The starting design is an antibody Fv, modelled against a DUF4232 domain-containing protein from Actinomycetes. Its heavy-chain loops lie across several target strands and a short helix, while its light-chain loops meet that helix and the loop leading into it.

Target sequence: MSSTEVPEAAPGEVTFTLAWENTDDGLRGMLEAVNVSDHPVRLTGKPGVTPVGTDGIKLDTTTIVSLEALIPGYVVLEPGERATSPVYWSAWSGPNAGDTVIVEWNGCEAEAAVTGPRQPVSREGATNLSTSWFAKAD

Starting design: VH: QVQLVQSGAEVKKPGASVKVSCKASGYDFWEAISHWVRQAPGQGLEWMGYILSRLNYIKYNEKFKGKATMTSDTSASTAYMELSSLRSDDTAVYYCARTLFFGIGMEYWGQGTTVTVSS VL: DIVMTQSPSTLSASVGDRVTITCKASQSTDFGVAWYQQKPGKAPKLLISDNSKLASGVPSRFSGSGSGTEFTLTISSLQPDDFATYFCQQQDEYGTTFGQGTKLEIK

Predicted structure:
Amino acid sequence: MSSTEVPEAAPGEVTFTLAWENTDDGLRGMLEAVNVSDHPVRLTGKPGVTPVGTDGIKLDTTTIVSLEALIPGYVVLEPGERATSPVYWSAWSGPNAGDTVIVEWNGCEAEAAVTGPRQPVSREGATNLSTSWFAKAD
Amino acid sequence: QVQLVQSGAEVKKPGASVKVSCKASGYDFWEAISHWVRQAPGQGLEWMGYILSRLNYIKYNEKFKGKATMTSDTSASTAYMELSSLRSDDTAVYYCARTLFFGIGMEYWGQGTTVTVSS
Amino acid sequence: DIVMTQSPSTLSASVGDRVTITCKASQSTDFGVAWYQQKPGKAPKLLISDNSKLASGVPSRFSGSGSGTEFTLTISSLQPDDFATYFCQQQDEYGTTFGQGTKLEIK
């Protein structure tokens, strides 16, 4: 099947996990998508990521528009293949983040489990939670 | 910490070419956008293009298409820019600079490489 | 292409003054504006990103504001170390554009 015939991943066809790590500049993380279906799927552009608070409510984070938003393209995942999106979260002074984030792609949503720290240590300055384009892993 | 170290100054004759290197240190440089910016003597800053190695994507300023060729070597953490068919008005300081993917600001700059083109 | 026009081109001021440098885009941009300081013989230094976010290690007397087509860099109380050339920077789908620069001179 050519890449132009591959449909966008539907909810349930990919699973997501997010691993955060503390750095001097905030949280840096890797969002991993795995095709868990039995057919090829496509992920177009970059994901949205919204942390969910300990009270179950989406946190009001802000994303600064980045150069990657202008890059065209997509990644195709065969069954079992993985893609990654580097993510960054600079500062946070709002409600505490819980154990999940909401991942958005092509109008779809799914939950992703979080490992590592849940939020940045710094409370200073405007928050910026940014993602990048999916790139195929392995 | 991220550092950008550029290759040394070059003196060239018209018609020659030059390849400037920019070596990064720091573990997250792979994810960054690498820019090249020039500054002619007494002039302002002029953006030449960028490369994002993670996505194998290059964007050139149209003015420099055909003049500049940008490449990178991820295993060496090094970005390159080659200028061809040098003319006297290519005399400038050439900077590499990096933007982390989560902003537009060029947070890290190399020290600059002076390229002088004279007959 | 978006043209970034800075004003003034040259500004004379005294230590302690409040100064404002303006950058005007020829079209509205979807991306933020960054501001840089450059001293002779040195690489530019990032001061402000995303219109108003102060870069690490930059003194709080620097601030940025603006949206749409008009953006400002303000130095609230000018210090001797602030005499330099300042550039604004934007980007769009065609790439990155710098303003022509504003030279800040001691009066």

Every structure and binding verdict here comes from computation, not from experiment. Residues are numbered sequentially along each chain, not by an antibody scheme.

Heavy-chain Asp28 and Glu31 form salt bridges with target Arg28, and heavy-chain Arg54 forms one with target Glu68. Heavy-chain Phe101 and Phe102 rest against target Tyr88. Both chains gather around target Leu67, and light-chain Phe31 and Glu93 cover target Leu70.

## Step 1: Heavy-chain 54

Problem: Does heavy-chain Arg54His, in CDR-H2, make the antibody bind better?

Solution: No, it is predicted to bind worse. Besides pairing with target Glu68, arginine lies against Pro86 and hydrogen-bonds to Ser132 and the Trp133 backbone. Histidine, shorter and mostly neutral, probably cannot do all this, although the variant yields no reliable pose to inspect. The starting design remains the incumbent, our best so far.

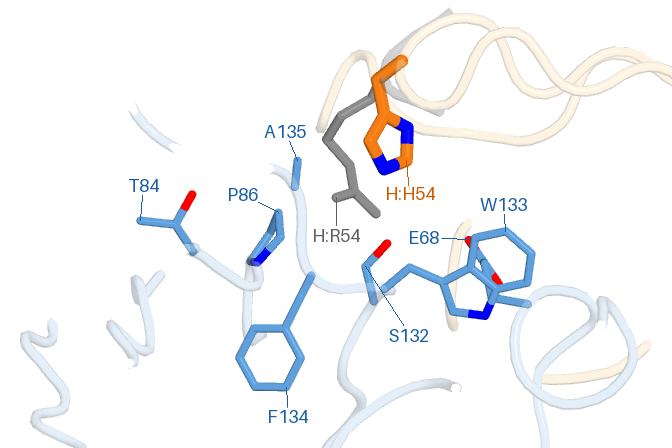
Heavy-chain Arg54His, with the old side chain in gray, the new in orange, and target residues including Glu68, Pro86 and Trp133 in blue. In every panel, a dashed line is a polar contact in that particular model; a bond that most other predictions lack is treated as absent in the text.

## Step 2: Light-chain 31

Problem: Should we consider light-chain Phe31Leu, in CDR-L1, a downgrade from the incumbent?

Solution: No, it is a predicted upgrade, and we keep it. Phenylalanine touches target Val65, Ser66 and Leu70; leucine trades Ser66 for Leu67. A smaller, branched side chain may nest better among these aliphatic residues. Elsewhere, new contacts include a hydrogen bond from heavy-chain Glu31 to target Tyr88.

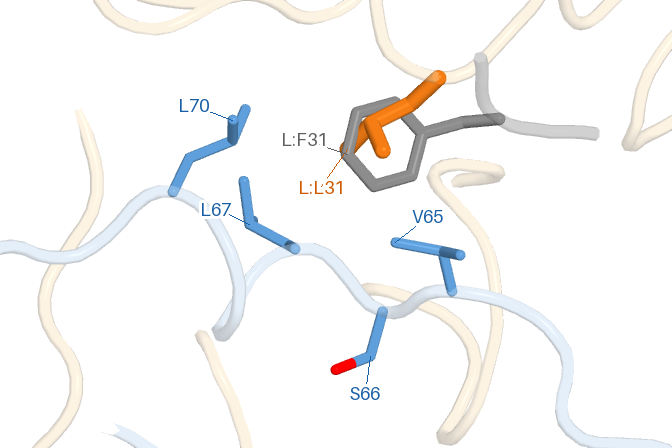
Light-chain Phe31Leu beside target Val65, Ser66, Leu67 and Leu70.

## Step 3: Light-chain 92

Problem: Is light-chain Asp92Leu, in CDR-L3, likely to strengthen binding?

Solution: No, it is expected to weaken it, so aspartate stays. Aspartate only grazes target Leu70, and leucine only grazes Leu67, which explains little. The pose shifts, however, and heavy-chain contacts with target Tyr88, Asn128 and Ser130 are lost, perhaps outweighing a hydrogen bond gained to Ser132.

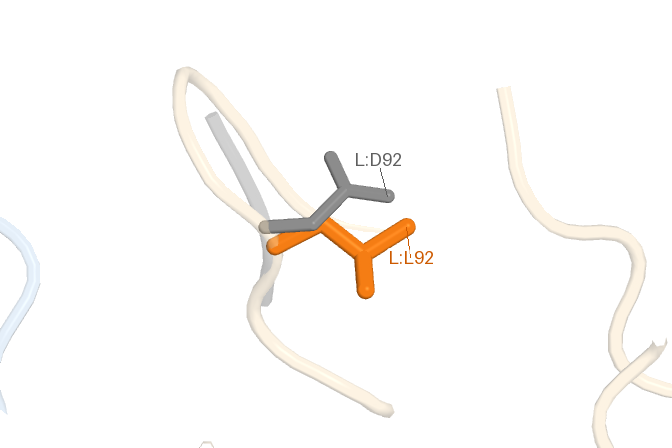
Light-chain Asp92Leu, with the old binder laid onto the new pose and no target residue near enough to draw.

## Step 4: Heavy-chain 54

Problem: With light-chain Leu31 in place, would heavy-chain Arg54His tighten or loosen the grip?

Solution: Loosen it greatly, the prediction says. The incumbent's arginine still holds target Glu68, Pro86 and the Trp133 backbone, while the histidine variant again cannot be placed with confidence. The improved light chain apparently cannot make up for it, so arginine stays.

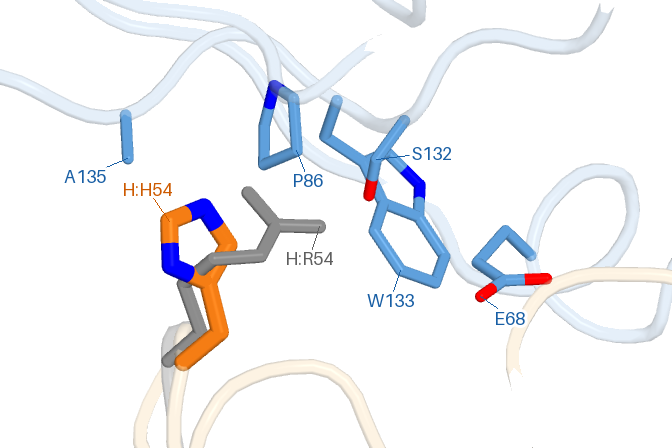
Heavy-chain Arg54His near target Glu68, Pro86, Ser132 and Trp133.

## Step 5: Heavy-chain 33

Problem: Does heavy-chain Ile33Phe, in CDR-H1, improve binding?

Solution: Yes, predicted binding goes up, and this becomes the incumbent. Isoleucine reaches only target Leu67, whereas the ring also meets Glu68 and Ile71. Nearby, heavy-chain Thr99 now touches target Leu67, and heavy-chain Phe101 makes a backbone hydrogen bond to target Ser130. Either the wider coverage of the helix or these adjustments could account for the gain.

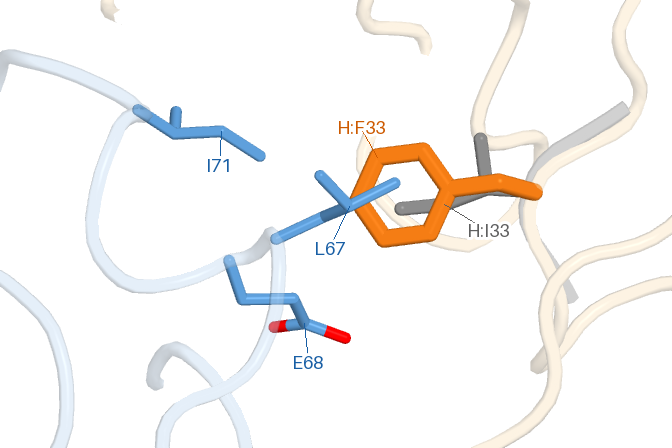
Heavy-chain Ile33Phe against target Leu67, Glu68 and Ile71.

## Step 6: Heavy-chain 54

Problem: Should heavy-chain Arg54Met count as a downgrade?

Solution: Yes, a large predicted downgrade, and we discard it. Methionine is long and flexible, but it can neither form arginine's salt bridge with target Glu68 nor donate its hydrogen bond to Trp133. No trustworthy pose emerges. We can infer that a long side chain alone is not enough here.

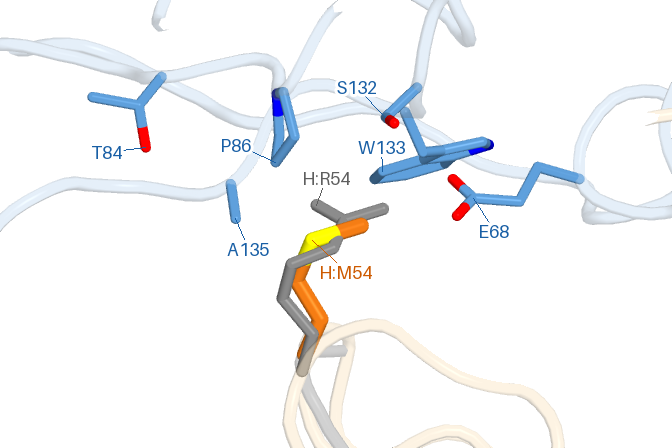
Heavy-chain Arg54Met, laid onto the earlier design's pose, near target Glu68, Pro86 and Trp133.

## Step 7: Heavy-chain 99

Problem: Is heavy-chain Thr99Trp, in CDR-H3, likely to strengthen binding?

Solution: No, it is predicted to weaken it sharply, so threonine stays. Both residues touch target Leu67, but with tryptophan, heavy-chain Phe101 loses its backbone bond to target Ser130, and heavy-chain Phe102 leaves target Ile64 and Asn128. The bulky indole at the loop's base probably displaces the residues beyond it.

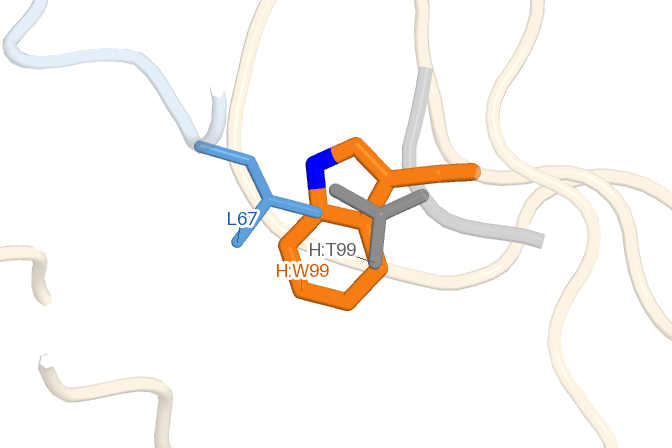
Heavy-chain Thr99Trp beside target Leu67.

## Step 8: Heavy-chain 102

Problem: Would heavy-chain Phe102Tyr, in CDR-H3, tighten or loosen the grip?

Solution: Tighten it, as modelled, and the mutation is carried forward. Phenylalanine lies against target Ile64, Tyr88, Ser90 and Asn128 through Ser130. Tyrosine keeps the packing against Tyr88 and adds a hydrogen bond to target Arg28. Heavy-chain Phe101 picks up target Pro86 and Val87, and heavy-chain Ile104 takes over target Ile64, though hydrogen bonds to Tyr88 and Ser130 disappear. The hydroxyl seems to favor a different seating of the loop.

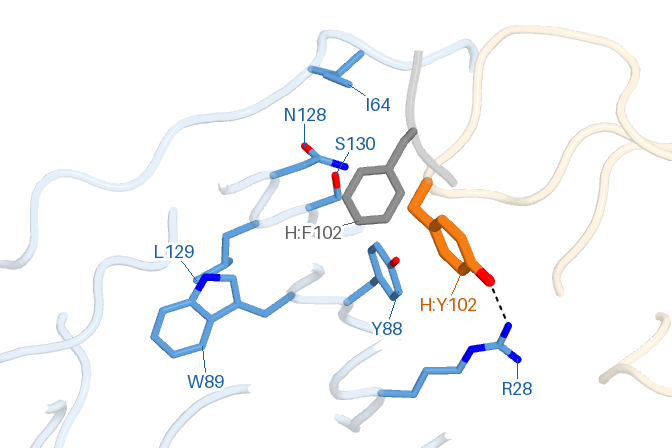
Heavy-chain Phe102Tyr among target Arg28, Ile64, Tyr88 and Asn128.

## Step 9: Light-chain 30

Problem: Does light-chain Asp30Leu, in CDR-L1, make the antibody bind better?

Solution: No, computed binding is worse, and aspartate stays. Aspartate sits against target Leu70, whereas leucine scarcely reaches it. A hydrophobic neighbor apparently does not reward a hydrophobic mutation unless the two side chains really meet.

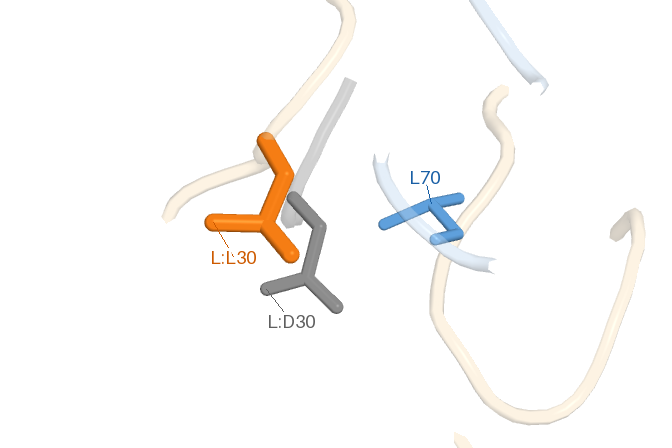
Light-chain Asp30Leu beside target Leu70.

## Step 10: Heavy-chain 54

Problem: With heavy-chain Phe33 and Tyr102 in place, is heavy-chain Arg54His a downgrade?

Solution: Yes, a predicted downgrade, so the incumbent stands. This time we have a pose to read. Histidine merely brushes target Glu68, Trp133 and Ala135, without arginine's salt bridge, hydrogen bond or packing against Pro86. This supports the inference that the position needs both reach and charge.

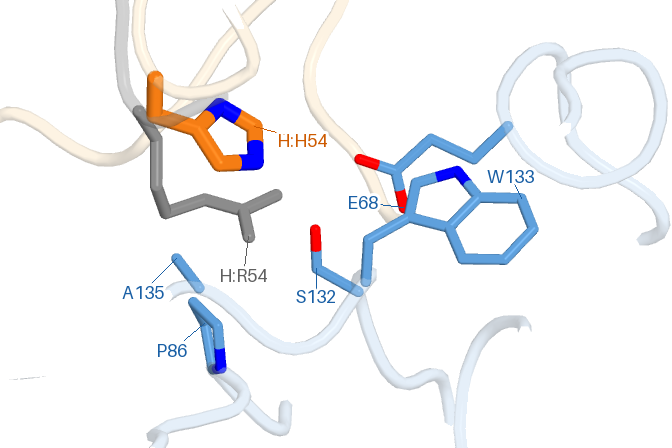
Heavy-chain Arg54His with target Glu68, Pro86, Trp133 and Ala135.

## Step 11: Heavy-chain 103

Problem: Is heavy-chain Gly103His, in CDR-H3, likely to strengthen binding?

Solution: Yes, the prediction says so, and we have a new incumbent. Glycine skims target Ser66 and Leu67, and histidine skims Ile64 and Ser66, so direct contacts do not explain the gain. Heavy-chain Phe101 does regain target Ser130, and replacing a flexible glycine may steady the loop.

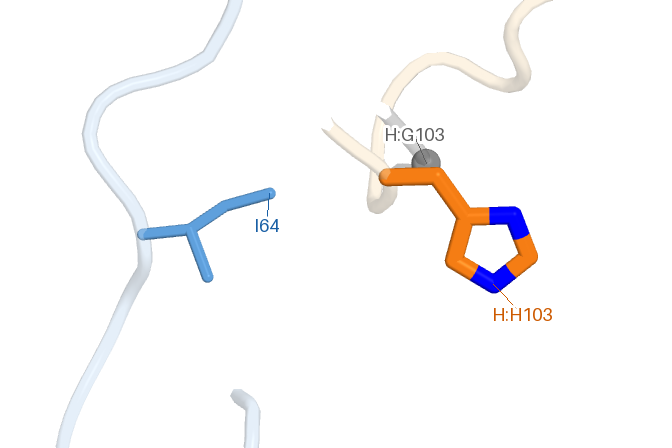
Heavy-chain Gly103His near target Ile64.

## Step 12: Heavy-chain 31

Problem: Would heavy-chain Glu31Asp, in CDR-H1, tighten or loosen the grip?

Solution: It loosens the modelled grip, so glutamate stays. Both residues touch target Pro86, but only glutamate forms the salt bridge with target Arg28. Aspartate carries the same charge on a side chain one carbon shorter, and probably falls short.

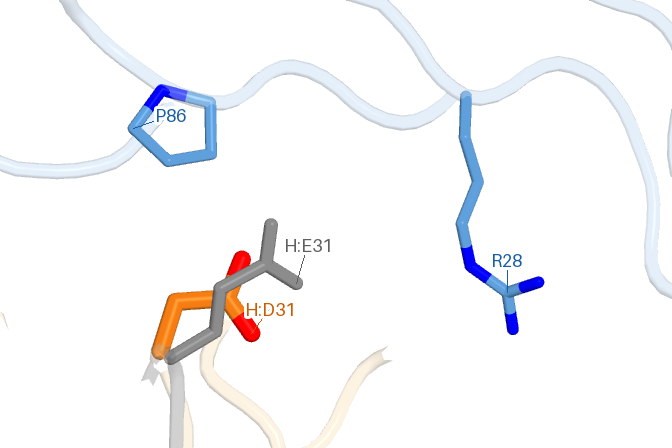
Heavy-chain Glu31Asp with target Arg28 and Pro86.

## Step 13: Heavy-chain 101

Problem: Does heavy-chain Phe101Trp, in CDR-H3, improve binding?

Solution: No, it is predicted to bind worse, and we keep phenylalanine. Tryptophan retains target Glu68, Pro86, Val87, Tyr88, Ser130 and Thr131, adding Ser132 and a backbone hydrogen bond to Ser66. Other hydrogen bonds appear elsewhere, while heavy-chain Leu55 loses target Ala135. The contacts do not explain the decline: touching more of the target need not mean fitting it better.

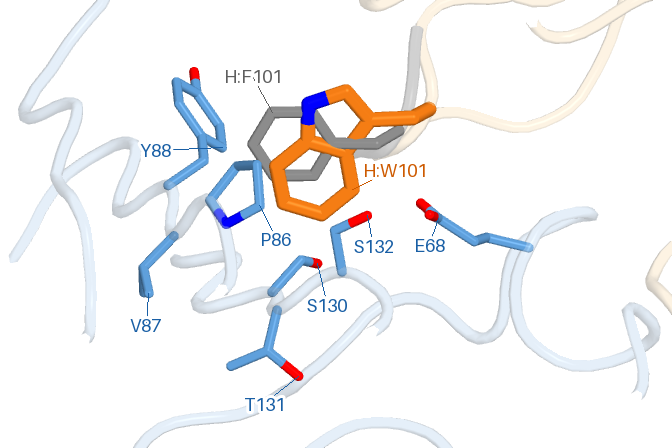
Heavy-chain Phe101Trp among target Glu68, Pro86, Tyr88, Thr131 and Ser132.

## Step 14: Heavy-chain 57

Problem: Should we regard heavy-chain Tyr57Thr, in CDR-H2, as a downgrade?

Solution: Yes, it is a computed downgrade, and tyrosine stays. The ring covers target Ile71 and Pro72, while threonine hardly reaches Ile71. Heavy-chain Leu55 also loses target Ile71 and Ala135, suggesting that the ring supports its neighbor's packing too.

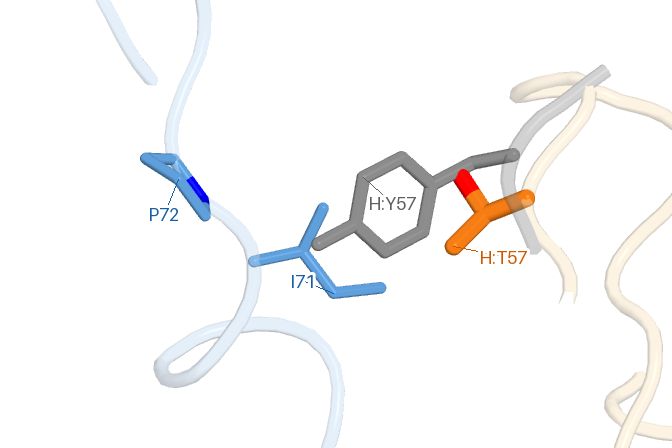
Heavy-chain Tyr57Thr beside target Ile71 and Pro72.

## Step 15: Heavy-chain 33

Problem: Is heavy-chain Phe33Ile, restoring the original residue, likely to strengthen binding?

Solution: No, it is predicted to be about neutral, so the incumbent stands. Isoleucine keeps target Leu67 but gives up Glu68 and Ile71, while heavy-chain Arg54 gains target Ala135. The ring's advantage in step 5 therefore seems to depend on its surroundings, and the later CDR-H3 mutations may have made it dispensable.

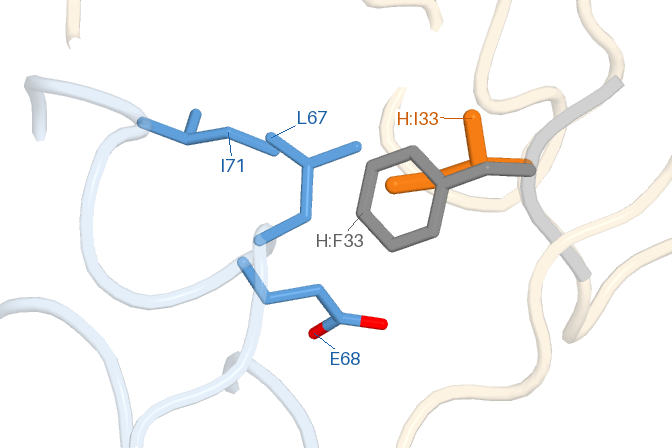
Heavy-chain Phe33Ile against target Leu67, Glu68 and Ile71.

## What the target wants

The best design carries light-chain Phe31Leu and heavy-chain Ile33Phe + Phe102Tyr + Gly103His. It is predicted to bind far better than the start, with a confidently modelled interface.

Final design: VH: QVQLVQSGAEVKKPGASVKVSCKASGYDFWEAFSHWVRQAPGQGLEWMGYILSRLNYIKYNEKFKGKATMTSDTSASTAYMELSSLRSDDTAVYYCARTLFYHIGMEYWGQGTTVTVSS VL: DIVMTQSPSTLSASVGDRVTITCKASQSTDLGVAWYQQKPGKAPKLLISDNSKLASGVPSRFSGSGSGTEFTLTISSLQPDDFATYFCQQQDEYGTTFGQGTKLEIK

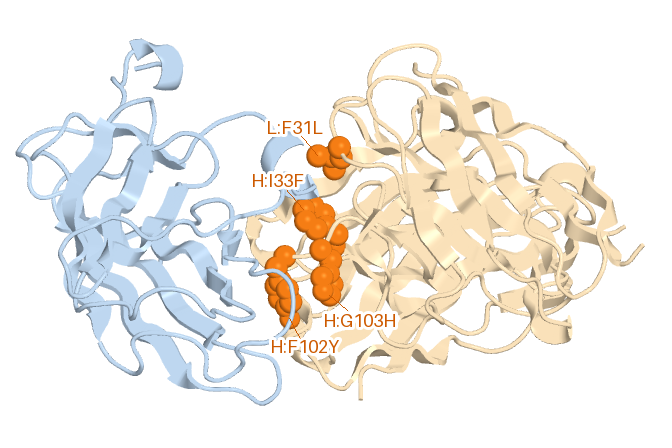
The final complex, with the target in pale blue, the binder in pale orange and the side chains that differ from the start as orange spheres.

The predictions favor long, charged side chains at two anchors: heavy-chain Arg54 for target Glu68 and the Trp133 backbone, and heavy-chain Glu31 for target Arg28. Over the strands around target Tyr88, they favor heavy-chain Phe101 for packing and Tyr102 for a ring that also hydrogen-bonds, followed by histidine rather than glycine at 103.

Around the target's helix, they favor aliphatic light-chain Leu31 against Val65, Leu67 and Leu70, and aromatic heavy-chain Tyr57 against Ile71 and Pro72. In the final setting, heavy-chain 33 accepts phenylalanine or isoleucine.

They disfavor shortening or neutralizing the anchors, trimming heavy-chain Tyr57 to threonine, putting tryptophan at heavy-chain 99 or 101, and replacing light-chain Asp30 or Asp92 with leucine.